# Editing an antibody Fv against a nucleotidyltransferase domain

The target is a nucleotidyltransferase domain-containing protein from a Chloroflexota bacterium, and the binder is an antibody Fv.

Target sequence: MNPRRTRQVRTRKNKRVAPREIRAVVKKITQHFDPERVILFGSYAYGKPNAFSDVDLLVVLKTHERPRAKQIEIVRALSPHPFGMDILVRTPEQLEQRIRLGDPFMQEIAQRGKVLYERPRR

Starting binder: VH: EVQLQQSGAELVRPGALVKLSCKASGFTFTYSKMHWVKQRPEQGLEWIGRIKPQNGNTIYDPKFQGKASITADTSSNTAYLQLSSLTSEDTAVYYCARSDYFIIFGPMDYWGQGTSVTVSS VL: DIQMTQSPASLSVSVGETVTITCRASENIFSFLAWYQQKQGKSPQLLVYAASNLADGVPSRFSGSGSGTQYSLKINSLQSEDFGNYYCQHTYYKPPYTFGGGTKLEIK

Computed backbone of the complex, before any changes:
């Protein structure tokens, strides 16, 4: 019997987020939202994370909704959050466009990000 | 309407401890990041740290490690800043501010009115 | 830590003039930069976010620009209510989310 989730705020011990914890979150995202890709960026991908660093994820998925609305939906589905995270959503077209236009932030993610999930090609 | 209502002014002695509060209304508290900012008299702004009320994840500027402790209570929609081992260098106005949880790397878009802390013998 | 160097520290100008305040980051912050205004005795207020987006209610005489490590806040046709202090802040993934040293804008 699973206890009901409470509104209590839980804090992590002073410790980096382990790769298996990140993979578990990515699995929840892929199971519920069917993204094309999930890309790790920021300190966990190419920096020096500490116990307080957020896990930064770019979720690439096709949607008729505004990306912000999808971000809210994903964050809610992951609640309660086991660690600090930031979720950014882009459609494949938006990501391609920003890279084509020379957006240095999206180029850094594309070049230095760690792809944690990619949908198999059909 | 978004409001951040901070607790009243504090006059405290050196070595004491003070806990400041910031009560949020007009938005979903767990959909925010709550920041604390210090401003000494006639000086600029110093970012102290931030908490995500959703899960308690907290980060600090290293300069405030051991000095500041940030907490949040989602049942009362209140963020707290505790300052310990007070000295005259802690005499300042302390602001709380929020940023949107869902806007990655977003700004502090709403600020409280500030709480004056005066440390004197 | 990402250091934010803001200039000038103070500026004495007349109403109607155009003012530019600059902010330099010690490393690329990818346009995750905000500008705040603080009038005497008041809380800071957001002016610009993501380097170039005006916050709601901010007059169009304010504009932000820049990328990489170099950013500017420009005030065209300065009004009497624009005097006060201005701060930049980076909000990029690498805390601490430091502020620039500030710019005091005074009436000449």
């Amino acid at each position: 019997m699973n206890p009901r989730r409470t509104r209590q705020v839980r804090t992590r011990k002073n410790k980096r987020v382990a790769p298996r914890e990140i993979r578990a979150v990515v699995k929840k995202i892929t199971q519920h939202f069917d993204p094309e890709r999930v890309i790790l960026f920021g300190s966990y991908a190419y920096g020096k994370p500490n116990a307080f660093s957020d896990v930064d994820l770019l979720v690439v998925l096709k949607t008729h909704e505004r990306p912000r609305a999808k971000q809210i939906e994903i964050v809610r589905a992951l609640s309660p959050h086991p660690f600090g995270m930031d979720i950014l959503v882009r459609t494949p077209e938006q990501l391609e466009q920003r890279i084509r236009l020379g957006d240095p932030f999206m180029q850094e993610i594309a070049q230095r990000g760690k792809v944690l999930y990619e949908r198999p090609r059909r | 309407e978004v409001q951040l209502q901070q607790s009243g002014a504090e006059l405290v002695r050196p070595g004491a401890l003070v806990k400041l509060s910031c009560k949020a209304s007009g938005f979903t508290f767990t959909y925010s990041k709550m920041h604390w900012v210090k401003q000494r008299p006639e000086q600029g702004l110093e970012w102290i740290g931030r908490i995500k009320p959703q899960n308690g994840n907290t980060i600090y500027d290293p300069k405030f490690q051991g000095k500041a402790s940030i907490t949040a209570d989602t049942s009362s929609n209140t963020a707290y800043l505790q300052l310990s081992s007070l000295t005259s260098e802690d005499t300042a106005v302390y602001y709380c501010a929020r940023s949107d949880y869902f806007i990655i790397f977003g700004p502090m878009d709403y600020w409280g009115q500030g709480t004056s802390v005066t440390v004197s013998s | 830590d990402i250091q934010m160097t803001q200039s000038p520290a103070s500026l004495s100008v007349s109403v109607g003039e155009t003012v530019t305040i600059t902010c330099r980051a010690s490393e690329n912050i990818f346009s995750f930069l905000a500008w705040y205004q603080q009038k005497q005795g008041k809380s800071p207020q957001l002016l610009v976010y993501a380097a170039s987006n005006l916050a709601d209610g901010v007059p169009s005489r304010f504009s932000g620009s820049g990328s990489g490590t170099q950013y500017s806040l420009k005030i065209n046709s300065l009004q009497s209510e624009d005097f006060g202090n201005y701060y930049c802040q980076h909000t990029y993934y690498k805390p601490p989310y430091t502020f620039g040293g500030g710019t005091k804008l005074e009436i000449k």

Residues are numbered sequentially along each chain, not by an antibody scheme. The site on the target includes strand residues Met85 to Leu88, loop residues such as Phe41, Phe52 and Asp54, and helical surfaces around Tyr46, from Arg68 to Arg76 and from Pro104 to Arg112.

All structures and binding outcomes here are computed predictions, not measurements. The starting binder has no reliably modelled position on the target. Each trial edits the best design so far, called the parent sequence.

## Heavy-chain Arg50Phe

The predicted affinity conferred by Arg50Phe trails that of the parent sequence, and the arginine stays. The edit replaces a positive charge in CDR-H2 with an aromatic ring. Neither version can be placed on the target with confidence, so contacts cannot explain the difference.

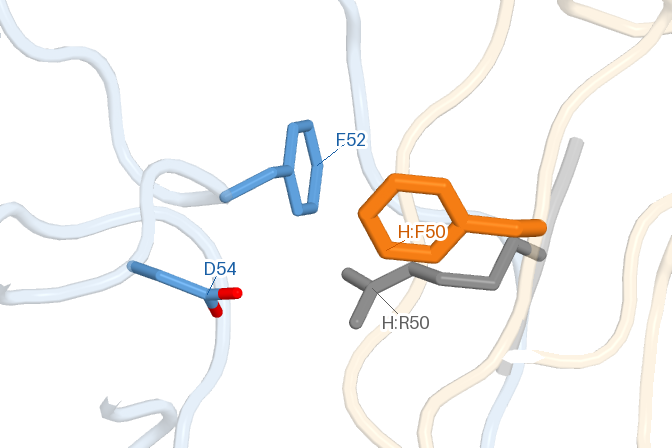
Heavy-chain Arg50Phe, with the old side chain in gray, the new one in orange and target Phe52 and Asp54 in blue. Each close-up shows one of several predicted models, with close polar atoms joined by dashes; the text follows the consensus of the predictions, so the two can differ.

## Heavy-chain Tyr101Arg

The Tyr101Arg variant shows better predicted binding and becomes the parent sequence. A credible pose emerges, in which this CDR-H3 arginine grazes target Val75, Met85 and Asp86. Its positive charge may complement the aspartate, although no salt bridge is modelled between them.

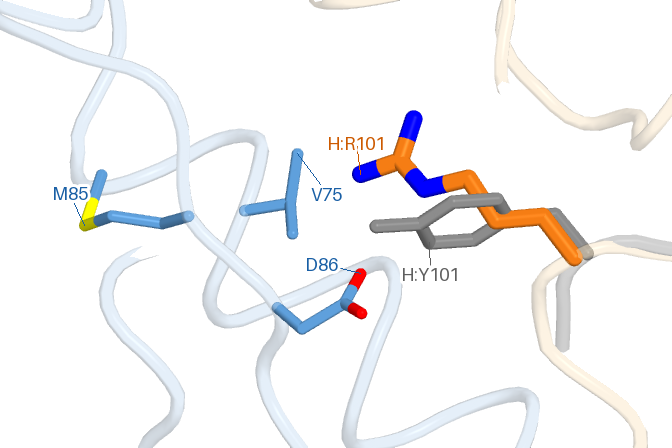
Heavy-chain Tyr101Arg with target Val75, Met85 and Asp86, the old binder laid onto the new pose.

## Heavy-chain Arg101Val

After Arg101Val, the binder is expected to hold the target more loosely than the parent sequence does, so the arginine is retained. Of the arginine's neighbours, valine brushes only target Asp86. The pose shifts and heavy-chain Lys33 forms a salt bridge with that aspartate, which apparently does not make up for the lost length or charge.

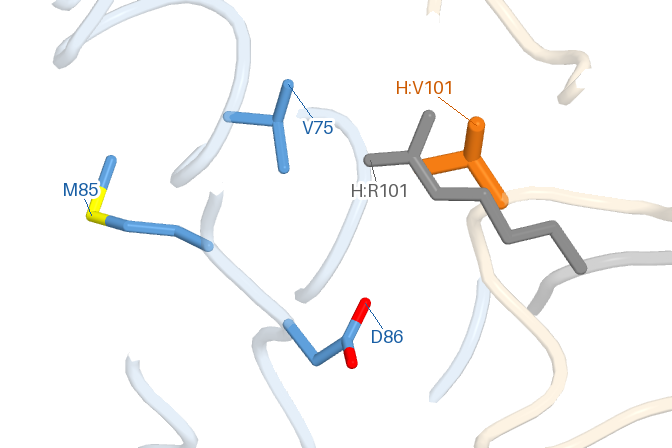
Heavy-chain Arg101Val with target Val75, Met85 and Asp86.

## Light-chain Phe30Tyr

With Phe30Tyr in place, the target is predicted to be engaged better than by the parent sequence, and the edit is carried forward. Both rings at this CDR-L1 position lie against target Gly102, Asp103 and Pro104, but tyrosine adds a hydrogen bond to the Gly102 backbone. That bond plausibly contributes, although the pose also moves and brings light-chain Phe32 against target Arg98.

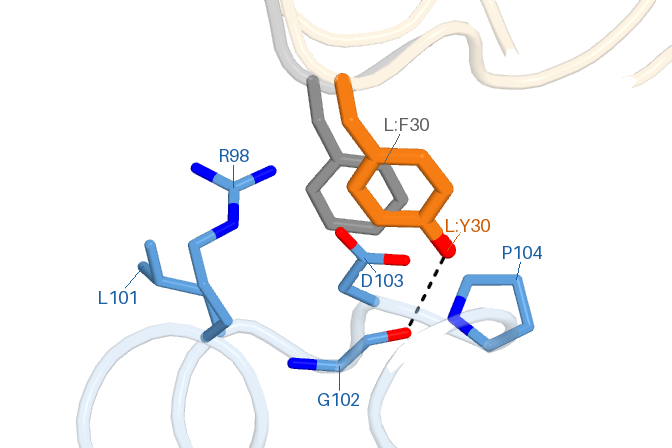
Light-chain Phe30Tyr with target Arg98 and Leu101 to Pro104.

## Light-chain Phe32Leu

Computed affinity following Phe32Leu increases over that of the parent sequence, and the edit is kept. This CDR-L1 residue leaves target Arg98 for target Phe105, a natural partner for leucine. As the binder resettles, heavy-chain Ile104 meets target Phe41 and Asp86, and heavy-chain Phe105 also reaches target Phe41.

In exchange, heavy-chain Asn55 loses its hydrogen bond to target Asp54, and heavy-chain Asp100 and Ile103 cease packing against target Arg68. The smaller side chain may allow a better hydrophobic fit across both binder chains.

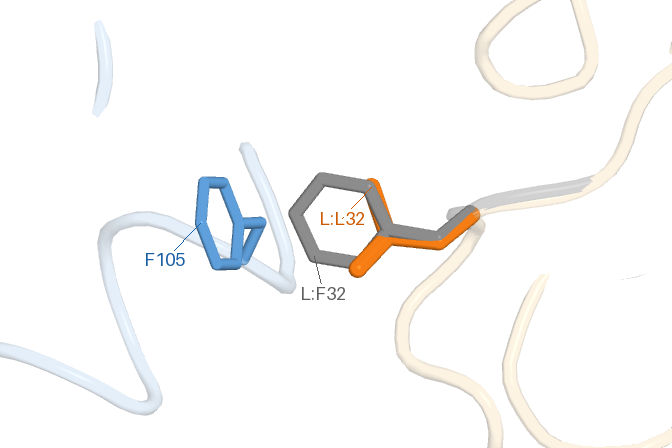
Light-chain Phe32Leu with target Phe105, the old binder laid onto the new pose.

## Heavy-chain Ile51Phe

The modelled affinity conferred by Ile51Phe falls below that of the parent sequence, and the edit is dropped. Neither side chain at this CDR-H2 position makes lasting contact with the target. The larger ring might disturb the binder's own packing, but the interface offers no explanation.

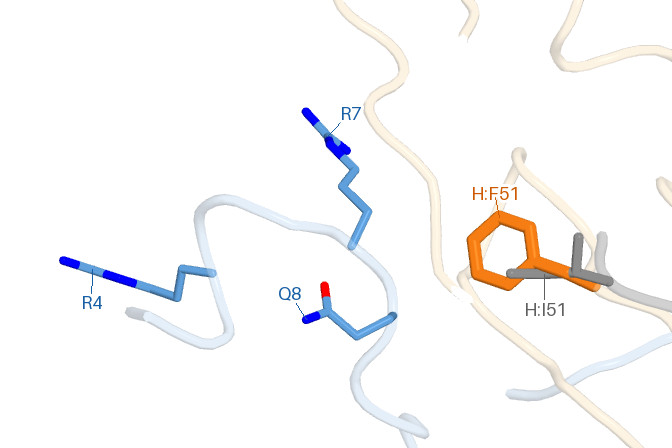
Heavy-chain Ile51Phe with target Arg4, Arg7 and Gln8.

## Light-chain Ser31Leu

The Ser31Leu variant shows far poorer predicted binding and is set aside. The CDR-L1 serine sits against target Pro104, whereas leucine only skims target Arg98 and Leu101 in a different pose. The original arrangement probably leaves too little room for a bulky residue here.

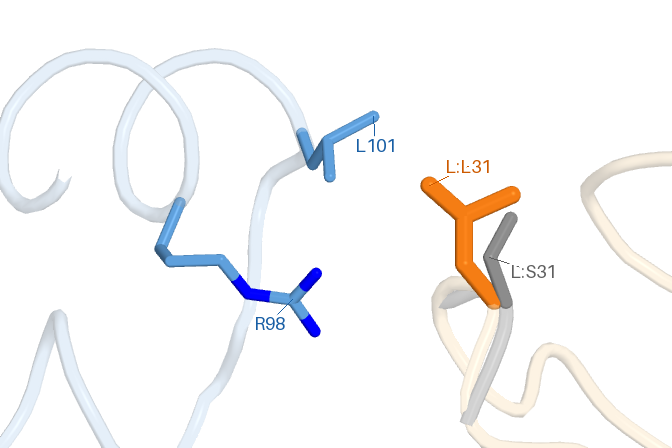
Light-chain Ser31Leu with target Arg98 and Leu101, the old binder laid onto the new pose.

## Heavy-chain Tyr31Glu

After Tyr31Glu, the binder is predicted to hold the target much more loosely than the parent sequence does, so the tyrosine stays. This CDR-H1 tyrosine rests on target Ile72 and hydrogen-bonds to target Arg76, while the glutamate variant has no dependable pose. A carboxylate could in principle pair with the arginine, but it is a poor substitute for a ring against isoleucine.

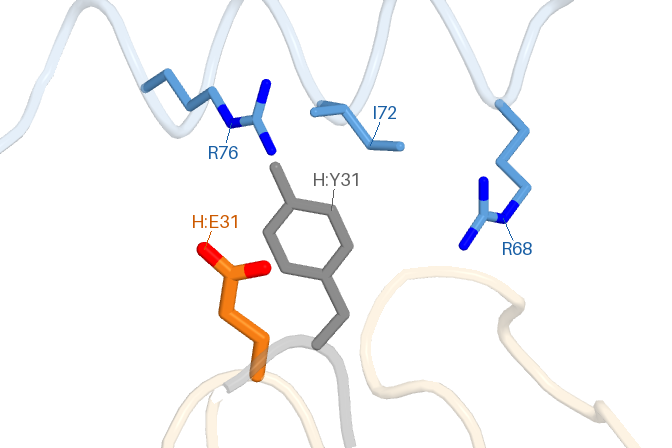
Heavy-chain Tyr31Glu with target Arg68, Ile72 and Arg76.

## Heavy-chain Tyr31Phe

With Tyr31Phe in place, modelled engagement of the target is far worse than with the parent sequence, and the edit is rejected. Phenylalanine still lies against target Ile72, but the hydrogen bond to target Arg76 is gone and the binder sits differently. Together with the glutamate result, this suggests that the position needs both the ring and its hydroxyl.

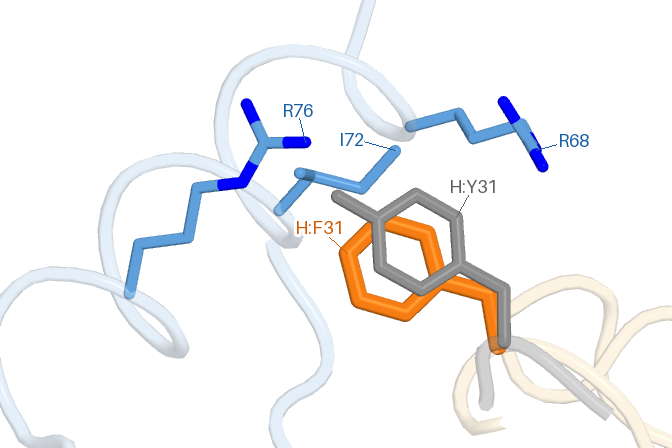
Heavy-chain Tyr31Phe with target Arg68, Ile72 and Arg76.

## Heavy-chain Ile104Gly

Predicted affinity following Ile104Gly decreases sharply, and the parent sequence stands. The CDR-H3 isoleucine fits against target Phe41, Asp86 and Leu88, and without it the binder's placement becomes uncertain. Glycine probably both empties a hydrophobic patch and loosens the loop.

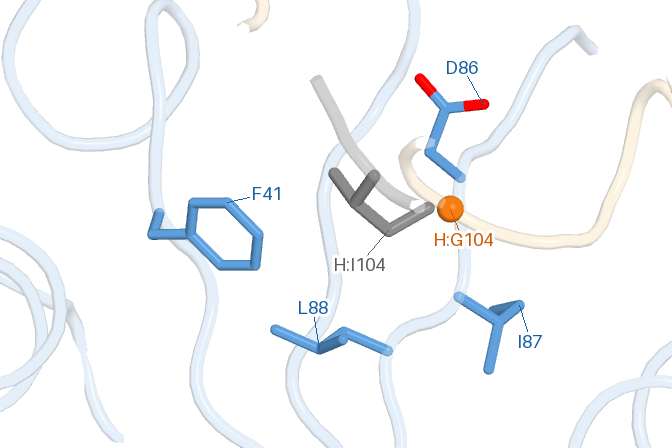
Heavy-chain Ile104Gly with target Phe41, Asp86, Ile87 and Leu88.

## Heavy-chain Pro53Met

The computed affinity conferred by Pro53Met lags far behind that of the parent sequence, so the proline remains. This CDR-H2 proline has no persistent contact with the target, yet the methionine variant cannot be placed reliably. The effect is presumably indirect, perhaps because proline's rigid ring sets the shape of the loop.

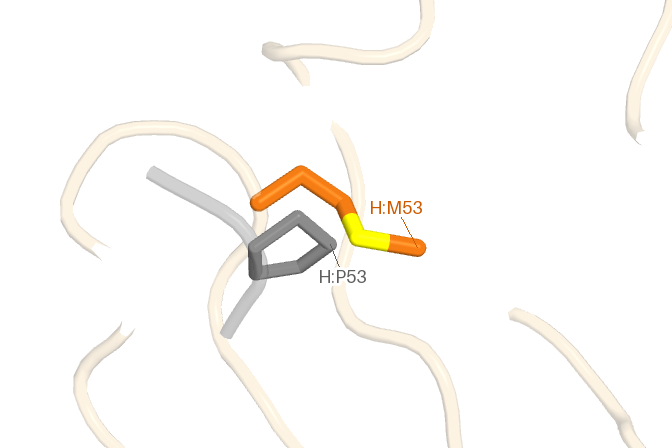
Heavy-chain Pro53Met, with no target residue near enough to be drawn.

## Heavy-chain Phe102Leu

The Phe102Leu variant shows much poorer predicted binding and is discarded. The CDR-H3 phenylalanine lies along target Arg68, Gln71, Ile72 and Val75, with a backbone hydrogen bond to Gln71. Leucine yields no trustworthy pose, which suggests that hydrophobicity alone is insufficient and that this helix favors a broad, flat ring.

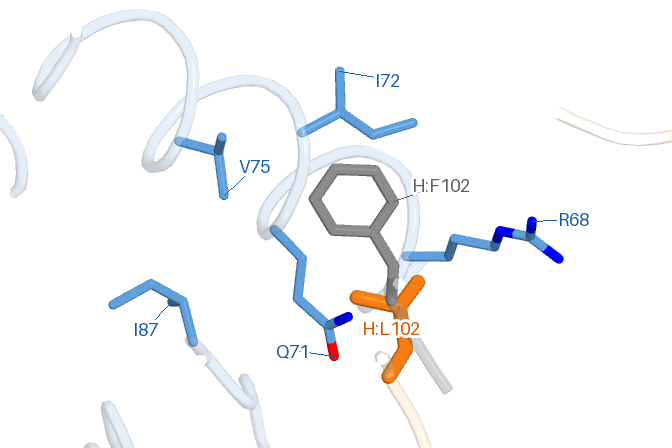
Heavy-chain Phe102Leu with target Arg68, Gln71, Ile72, Val75 and Ile87.

## Light-chain Tyr93Gly

After Tyr93Gly, the binder's expected hold on the target is far looser than that of the parent sequence, and the tyrosine is retained. The CDR-L3 ring covers target Gly42, Ser43 and Tyr46, whereas glycine keeps no stable contact.

The pose shifts, separating heavy-chain Ile104 from target Phe41 and Asp86, and heavy-chain Phe105 from target Phe41. Heavy-chain Gln54 gains a hydrogen bond to target His81, while heavy-chain Asn55 bonds to target Asp54 and meets target Gly84. These gains apparently cannot replace the lost packing, and the tyrosine may help to keep CDR-H3 seated.

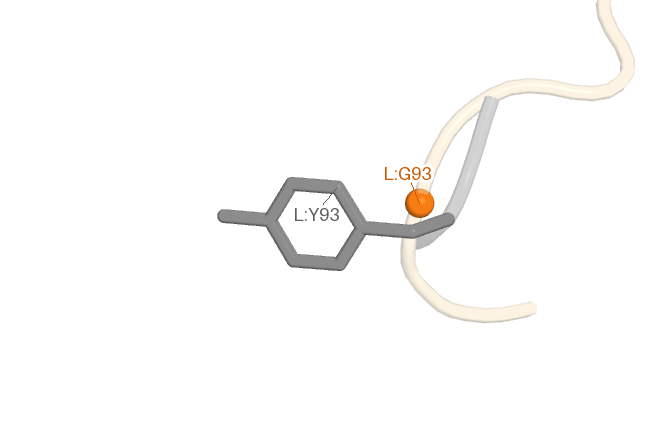
Light-chain Tyr93Gly, the old binder laid onto the new pose, with no target residue near enough to be drawn.

## Light-chain Tyr30Val

With Tyr30Val in place, the target is predicted to be engaged better than by the parent sequence, and the edit is adopted. By this stage the tyrosine lies against target Pro104 and Glu108, without its earlier hydrogen bond to target Gly102. Valine keeps these neighbours and adds target Phe105. The preference here may have changed when light-chain Phe32Leu moved the binder, leaving a surface better suited to a compact, branched side chain.

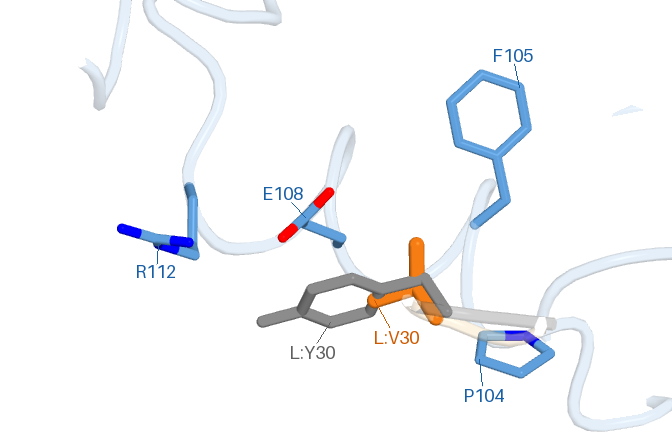
Light-chain Tyr30Val with target Pro104, Phe105, Glu108 and Arg112.

## Heavy-chain Asn55Gly

Computed affinity following Asn55Gly is roughly maintained, and the parent sequence is left as it is. The CDR-H2 asparagine only grazes target Gly84. Glycine gives up that contact while heavy-chain Asn57 settles against the same residue, so the Asn55 side chain seems to matter little in this pose.

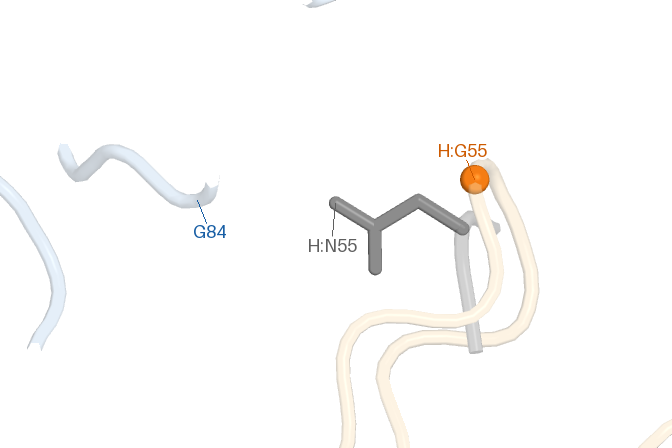
Heavy-chain Asn55Gly with target Gly84.

## The resulting design and the target's preferences

The best design combines heavy-chain Tyr101Arg with light-chain Phe32Leu and Phe30Val, the last reached by way of tyrosine. Its predicted binding is far better than that of the starting binder, and its interface is modelled with confidence.

Final binder: VH: EVQLQQSGAELVRPGALVKLSCKASGFTFTYSKMHWVKQRPEQGLEWIGRIKPQNGNTIYDPKFQGKASITADTSSNTAYLQLSSLTSEDTAVYYCARSDRFIIFGPMDYWGQGTSVTVSS VL: DIQMTQSPASLSVSVGETVTITCRASENIVSLLAWYQQKQGKSPQLLVYAASNLADGVPSRFSGSGSGTQYSLKINSLQSEDFGNYYCQHTYYKPPYTFGGGTKLEIK

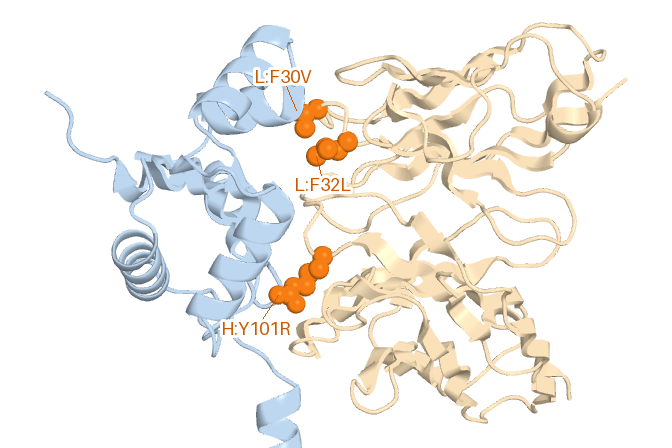
The final complex, with the target in pale blue, the binder in pale orange and the side chains that differ from the start as orange spheres.

In the heavy chain, the predictions favor aromatic residues against the target helix from Arg68 to Arg76: Phe102 for its broad ring, and Tyr31 for both ring and hydroxyl. They also favor hydrophobic bulk at heavy-chain Ile104, which covers target Phe41 and Asp86 to Leu88. Arginine is the best of the residues tried at heavy-chain position 101, although it is not a main contact.

In the light chain, they favor aliphatic Val30 and Leu32 flanking a small Ser31, together covering target Pro104 and Phe105. Light-chain Tyr93 supplies a large ring against target Gly42, Ser43, Tyr46 and Gly47.

Other modelled contacts remain untested by edits. Heavy-chain Lys52 forms salt bridges with target Asp54 and Asp86, heavy-chain Asp100 pairs with target Arg68, and light-chain Tyr92 hydrogen-bonds to target Glu108. Heavy-chain Ile59 rests on target Phe52, and heavy-chain Phe105 on target Phe41 and Phe105.

The predictions argue against trimming heavy-chain Tyr31, Phe102 or Ile104, or light-chain Tyr93, and against adding bulk at light-chain Ser31. They also disfavor larger residues at heavy-chain Ile51 and Pro53, which appear to matter even without steady contact with the target.